# Side-chain edits in a minibinder against a salmonid C-type lectin domain

The binder covers a mixed surface on a C-type lectin domain-containing protein from Salmonidae: a helix bearing both charged and hydrophobic side chains, strands that present phenylalanines, and the neighbouring loops.

Target sequence: EEQLHWAPHHCSESKTWEKALEHCRKHYTDLTSLLSENEQLLVQRMMNSKRAQTDHVWTGLRFFGGFWMWVNGDPLEYQAWTGGRLPHCPAQHLRCGTLAREGKLWGTRDCEEMRNFLCYK

Starting binder, 69 residues: MTEEERRERDDKLFIAALRFVDRQIDAHERGEPPIPEEELDPELRALYREFKENGGRAGPKLLRLLRRR

Folding the sequences together gives this model.
Amino acid sequence: EEQLHWAPHHCSESKTWEKALEHCRKHYTDLTSLLSENEQLLVQRMMNSKRAQTDHVWTGLRFFGGFWMWVNGDPLEYQAWTGGRLPHCPAQHLRCGTLAREGKLWGTRDCEEMRNFLCYK
Amino acid sequence: MTEEERRERDDKLFIAALRFVDRQIDAHERGEPPIPEEELDPELRALYREFKENGGRAGPKLLRLLRRR
């Protein structure tokens, strides 16, 4: 009903963050960014209609050169980090970002973990 | 070169940059010397040098690889 400029897609396969990125860039546009609470809620509703293998899904969040960013280049303005704080110095293994299936929480995880993920078209 | 081939090349270059930056951070945290930039092919080396020159932030070459909306 609402007109979206992008169409989120939940991928039920589990992949590392890099393989998820490659998949999204090959078959869709990119790993998804989340630019507002409304977008995040729409994505979470869509995810809840799918079979879950992982409690968090990969998004386009990536720690790079001391900063978090959306890998598609969108501005990182809207933020929903667990604990309400930007992770300034993620541990060596926690450089990829996730969205929880429930709640409004972004997390950080080891990029080598196998997770379901979100692309957009 | 087709547009699809260019996109695939750009994607691989971006991932290589992410991995190299991670390797440098990891080496630093272990107290090891910086990994020599000479390991990188010229295109990745140019991206990494721009990245460093730009204070660890994306410069024009890297930004070209990111924007897709």

The binder's first helix runs from target R25 and E18, past target F64, to target Q92 and R95. Its other two helices also meet target F64, and its tail reaches the target loop from N72 to D74. All structures and binding outcomes here are computed, not measured. Each design edits the baseline, meaning the best binder so far, and residues are the binder's unless assigned to the target.

## 1. D11->R

D11, in the first helix, forms a salt bridge with target R25. Replacing it with arginine is expected to reduce affinity, and the starting baseline stays. No reliable pose emerges, but repulsion between the arginines may contribute in this background.

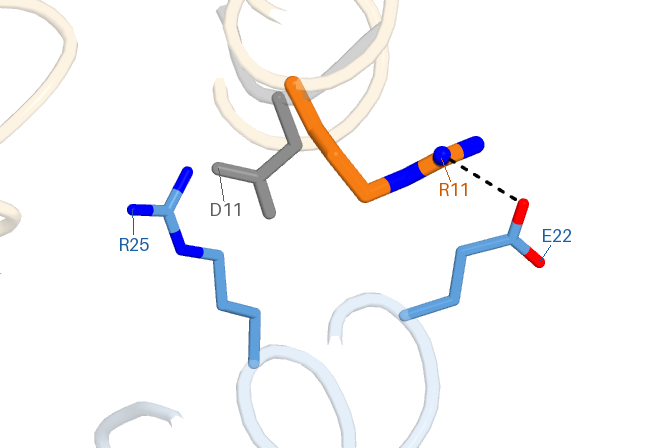
D11->R near target E22 and R25, with the old side chain gray, the new one orange and target residues blue. The close-ups each come from a single predicted structure, whose polar contacts are dashed; a bond that most other predictions lack is treated as absent in the text.

## 2. F51->Y

F51, in the second helix, rests against target F64 and G65. Tyrosine here is computed to be favorable and enters the baseline. It keeps the same partners, so the contacts do not explain the benefit of the added hydroxyl.

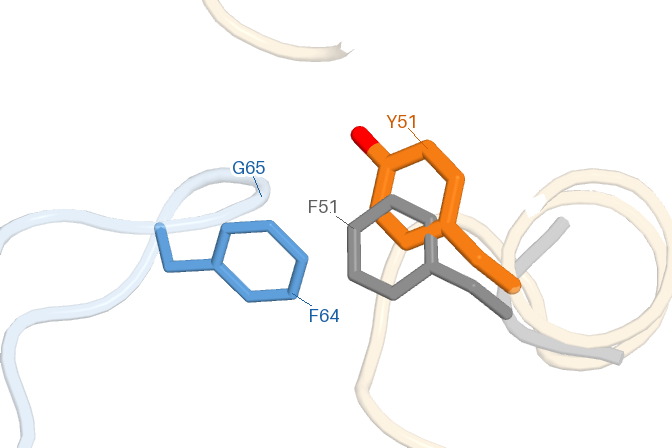
F51->Y beside target F64 and G65.

## 3. L18->Y and R67->H

L18, in the first helix, sits among target W17, R62 and F64, while R67 in the tail grazes target N72 and G73. With both edits, predicted binding is much weaker, and neither is kept. The binder cannot be placed reliably. Tyrosine may crowd the leucine's site, although the two effects are not separated.

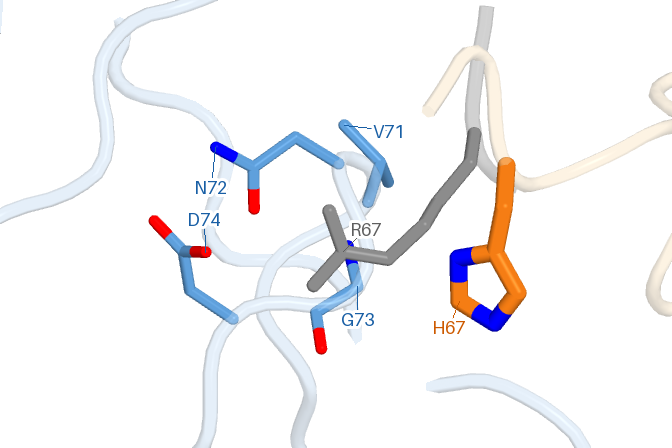
R67->H near target V71, N72, G73 and D74.

## 4. D11->R

The charge reversal recurs on the Y51 baseline, where D11 still pairs with target R25. It is computed to be strongly unfavorable and is dropped. The pose is again uncertain, and the lost salt bridge remains a plausible cost.

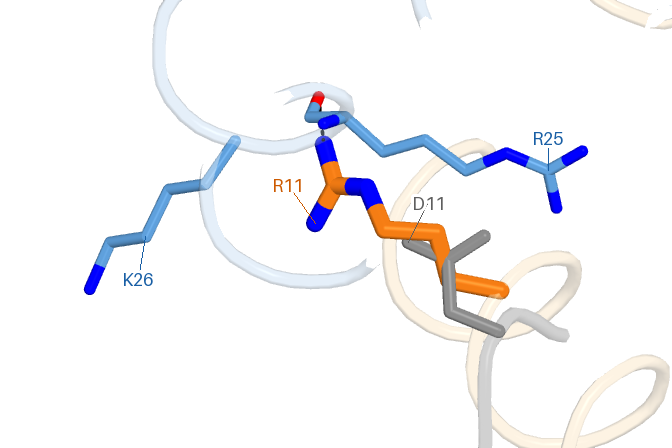
D11->R beside target R25 and K26.

## 5. R68->E

In the baseline, tail residue R68 only brushes target T29. Predicted binding is weaker with glutamate, so arginine stays. E68 finds no lasting partner, and losing so faint a contact hardly explains the result.

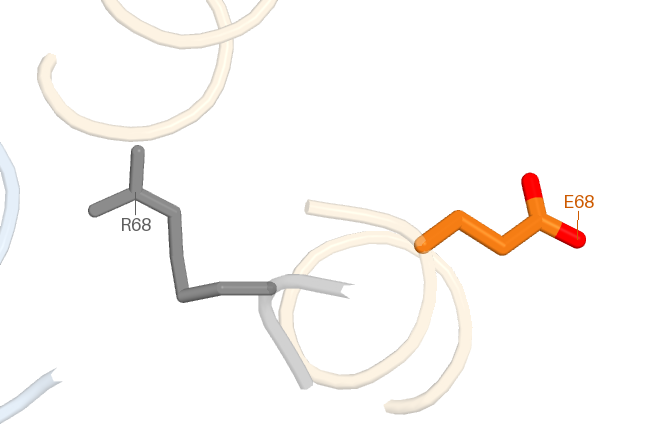
R68->E, with the old binder laid onto the new pose and no target residue close enough to draw.

## 6. R68->G

This edit removes the same side chain, lightly touching target T29, altogether. It is expected to reduce affinity sharply and is discarded. The model settles on no dependable pose; glycine may leave the tail too flexible.

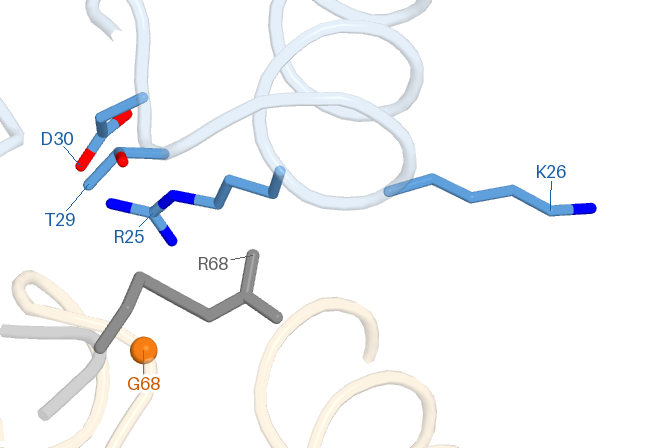
R68->G near target R25, K26, T29 and D30.

## 7. R67->K

R67 skims target N72 and G73, and lysine preserves its charge. The edit is computed to be unfavorable, leaving the baseline unchanged. K67 holds no persistent contact, which suggests that charge alone cannot replace arginine's broad guanidinium group.

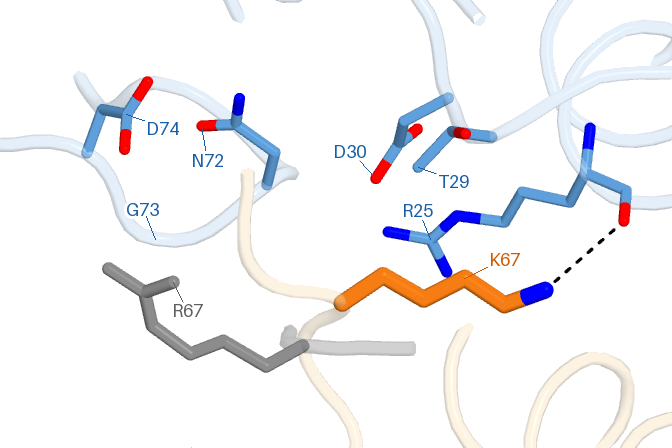
R67->K amid target R25, T29, D30 and N72 to D74.

## 8. D26->T

D26, in the first helix, hydrogen-bonds to target Q92 and forms a salt bridge with target R95. Threonine gives weaker predicted binding and is not retained. It scarcely reaches either partner, although L66 gains contact with target N72. The missing carboxylate is the likely cause.

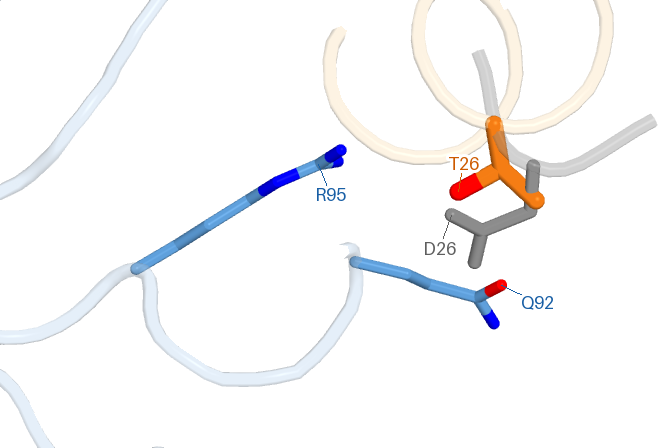
D26->T facing target Q92 and R95.

## 9. D11->R and A17->M

D11 pairs with target R25, while A17, further along the helix, just reaches target F64. Together the edits are expected to enhance affinity greatly, and both join the baseline.

R11 lies along target R25 and K26, and M17 packs against target F64. The tail gains backbone hydrogen bonds to target N72, D74 and Y120, while L18, Y51 and R57 lose contact with target R62, G65 and F67, respectively. Only M17 distinguishes this design from design 4, so it drives the gain in this background, probably by covering an aromatic ring that alanine leaves exposed.

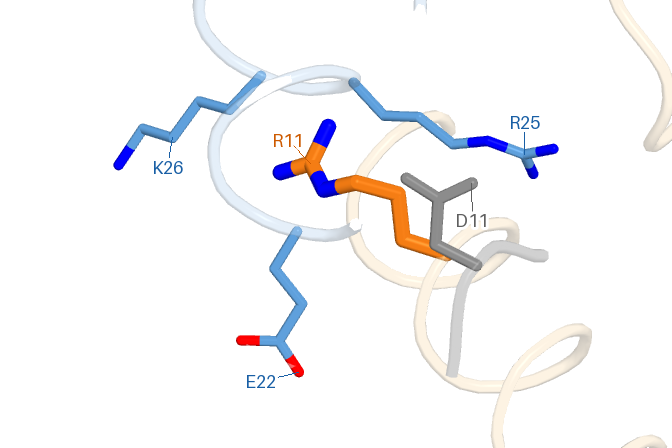
D11->R alongside target E22, R25 and K26.

## 10. R11->F

R11, lying against target R25 and K26, becomes aromatic. Predicted binding is essentially unchanged, and R11 stays. F11 shifts to target L21 and E22, which I15 no longer touches, so new packing may simply replace old.

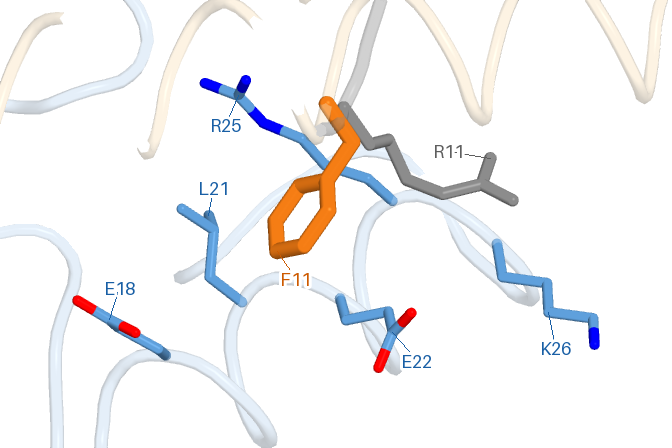
R11->F near target E18, L21, E22, R25 and K26.

## 11. E4->Q

E4, near the binder's amino terminus, makes glancing contact with target K26. Its neutral counterpart is expected to reduce affinity and is set aside. Q4 has no stable partner, perhaps because a loose attraction to the lysine is gone.

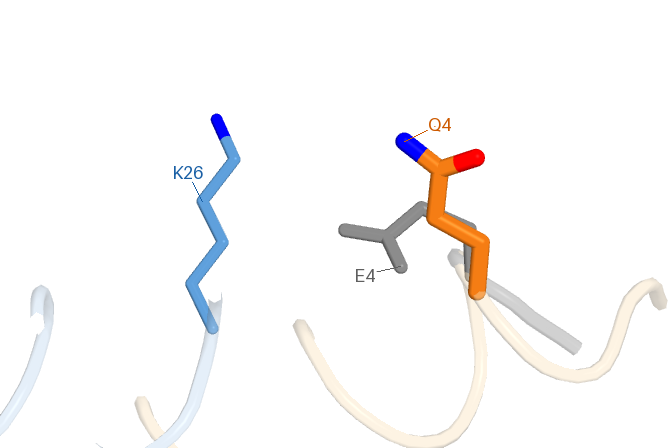
E4->Q near target K26.

## 12. R11->Q and L66->Q

R11 contacts target R25 and K26, and L66 in the tail rests on target N72 and G73. The pair of glutamines is computed to be unfavorable, so the baseline holds. Q11 retains only target R25. Q66 adds a hydrogen bond to the backbone of target V71, but R67 loses its backbone bond to target N72. Such losses may outweigh the gain, though neither edit is isolated.

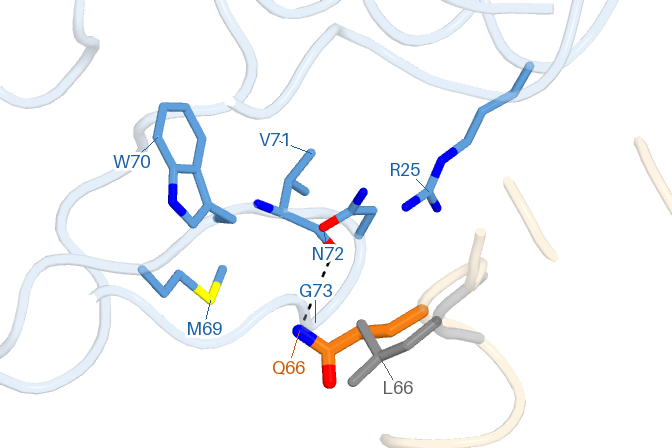
L66->Q beside target R25 and M69 to G73.

## 13. R11->Q and L18->T

R11 again starts against target R25 and K26, while L18 contacts target W17 and F64. This design has far weaker predicted binding and is dropped. Q11 moves to target L21 and E22, T18 loses target W17, and F14 and I15 lose packing on the target helix. Small, polar threonine plausibly underfills the leucine's site, but Q11 may share the cost.

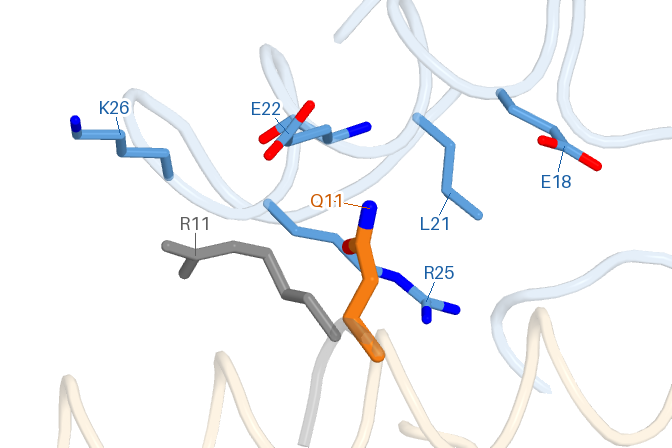
R11->Q near target E18, L21, E22, R25 and K26.

## 14. R19->F

R19, in the first helix, forms a salt bridge with target E18. Phenylalanine is computed to be highly unfavorable and is not adopted. No trustworthy pose results, possibly because the ring cannot replace the charge pair.

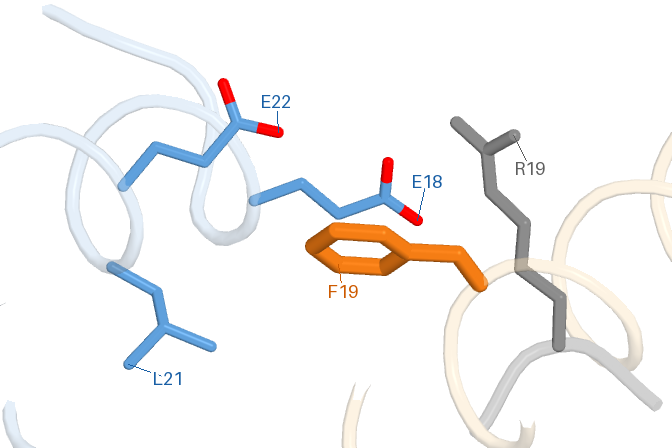
R19->F beside target E18, L21 and E22.

## 15. R68->M

In the current baseline, R68 hydrogen-bonds to the backbone of target N72 and G73. Methionine is expected to reduce affinity, so R68 remains. M68 makes no consistent contact, and L66 and R67 also lose contacts with that loop, suggesting that arginine helps seat the tail.

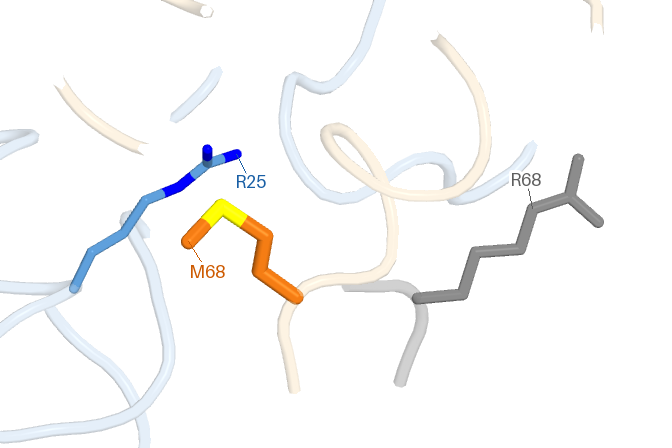
R68->M near target R25, with the old binder laid onto the new pose.

## 16. R19->N

R19, the partner of target E18, becomes short, polar and neutral. Predicted binding is much weaker, and the baseline stands. As with phenylalanine, the pose is unresolved, implying that this position needs charge and reach beyond mere polarity.

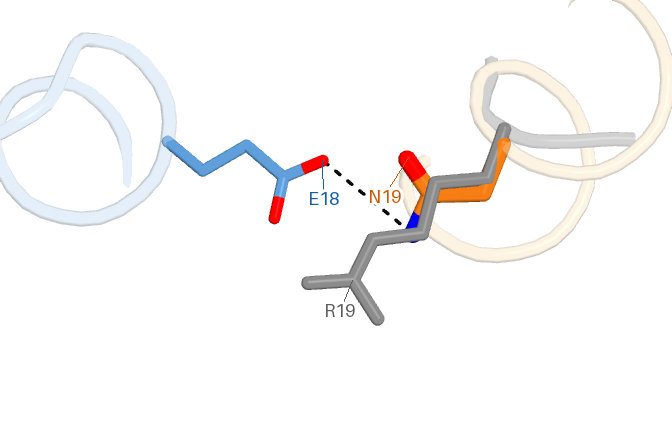
R19->N opposite target E18.

## 17. R69->K

The terminal R69 packs against target W6, L35 and Y120, hydrogen-bonds to target S33, and forms salt bridges with target E39 and D74. Lysine is expected to reduce affinity greatly and is not kept. It retains target W6, D74 and Y120 but loses the others, probably because a single amine cannot span the guanidinium's network.

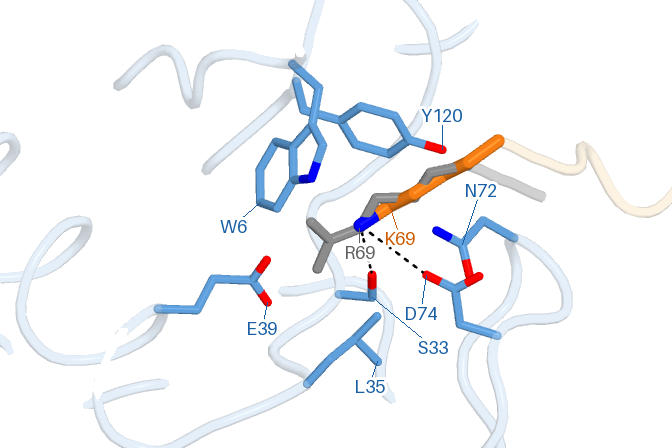
R69->K among target W6, S33, L35, E39, N72, D74 and Y120.

## 18. L66->R

L66 leans on target N72 and G73. With arginine, predicted binding is stronger, and this design becomes the baseline. R66 hydrogen-bonds to the backbone of target N72, while Y51, R57 and A58 gain contact with target G65, F67 and F64, respectively. L65 and R67 lose backbone bonds. Since Q66 also makes a hydrogen bond in design 12, the benefit may owe something to this wider repacking.

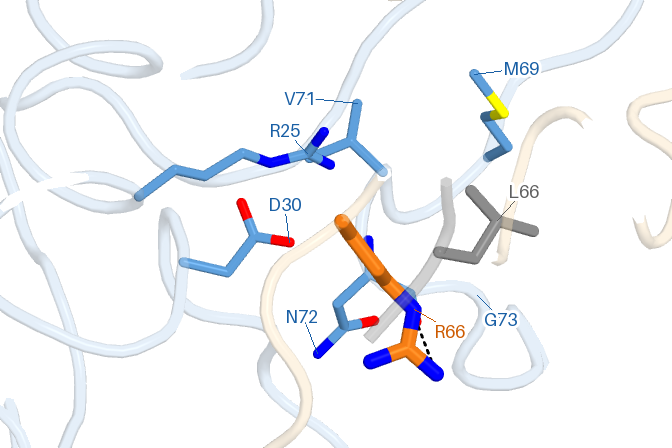
L66->R near target R25, D30, M69 and V71 to G73.

## 19. F14->L and A58->S

F14, in the first helix, spans target L21, R25 and V71, while loop residue A58 touches target F64. The combination is computed to be strongly unfavorable and is discarded. L14 keeps only target L21, and S58 has no regular contact. Both edits appear to sacrifice hydrophobic packing, in unknown shares.

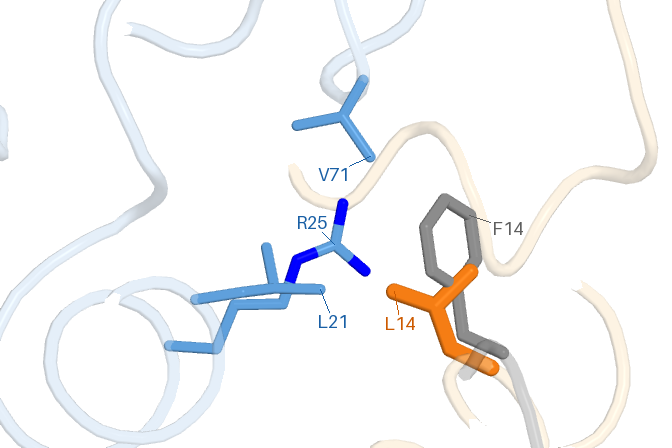
F14->L beside target L21, R25 and V71.

## What the target wants from a binder

The best binder overall is design 18, which carries D11->R, A17->M, F51->Y and L66->R. Its interface is modelled with confidence, and its predicted binding is far stronger than at the start.

Final sequence: MTEEERRERDRKLFIAMLRFVDRQIDAHERGEPPIPEEELDPELRALYREYKENGGRAGPKLLRLRRRR

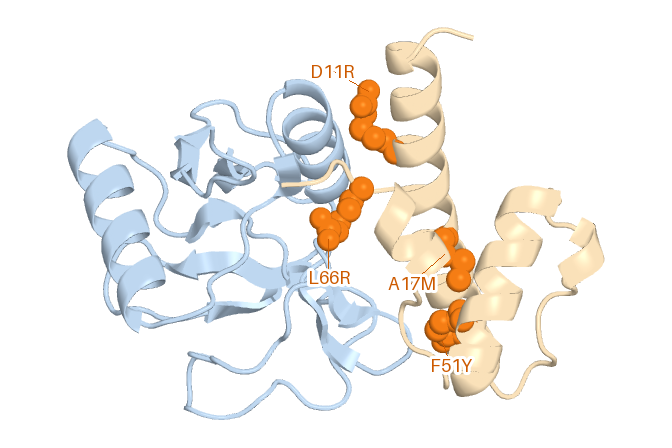
The final complex, with the target pale blue, the binder pale orange and side chains that differ from the start as orange spheres.

The predictions favor hydrophobic cover for target F64, supplied by M17, L18, V21, Y51, A58 and L62, with F14 and I15 packed against the target helix. Around this core they favor complementary charges: R19 for target E18, D22 for target R62 and R95, and D26 for target R95. An acid is also preferred at position 4. With M17 present, position 11 accepts arginine or phenylalanine about equally.

In the tail, the predictions favor arginine at positions 66 to 69, with R66 bonding to the backbone of target N72 and R69 pairing with target D74. Even lysine falls short at 67 and 69. They argue against neutralizing R19 or D26, reversing the charge of D11 on its own, or putting glycine at 68. More tentatively, since the evidence comes from paired edits, they also discourage shrinking F14, making A58 polar, or replacing L18 with a bulkier or more polar residue.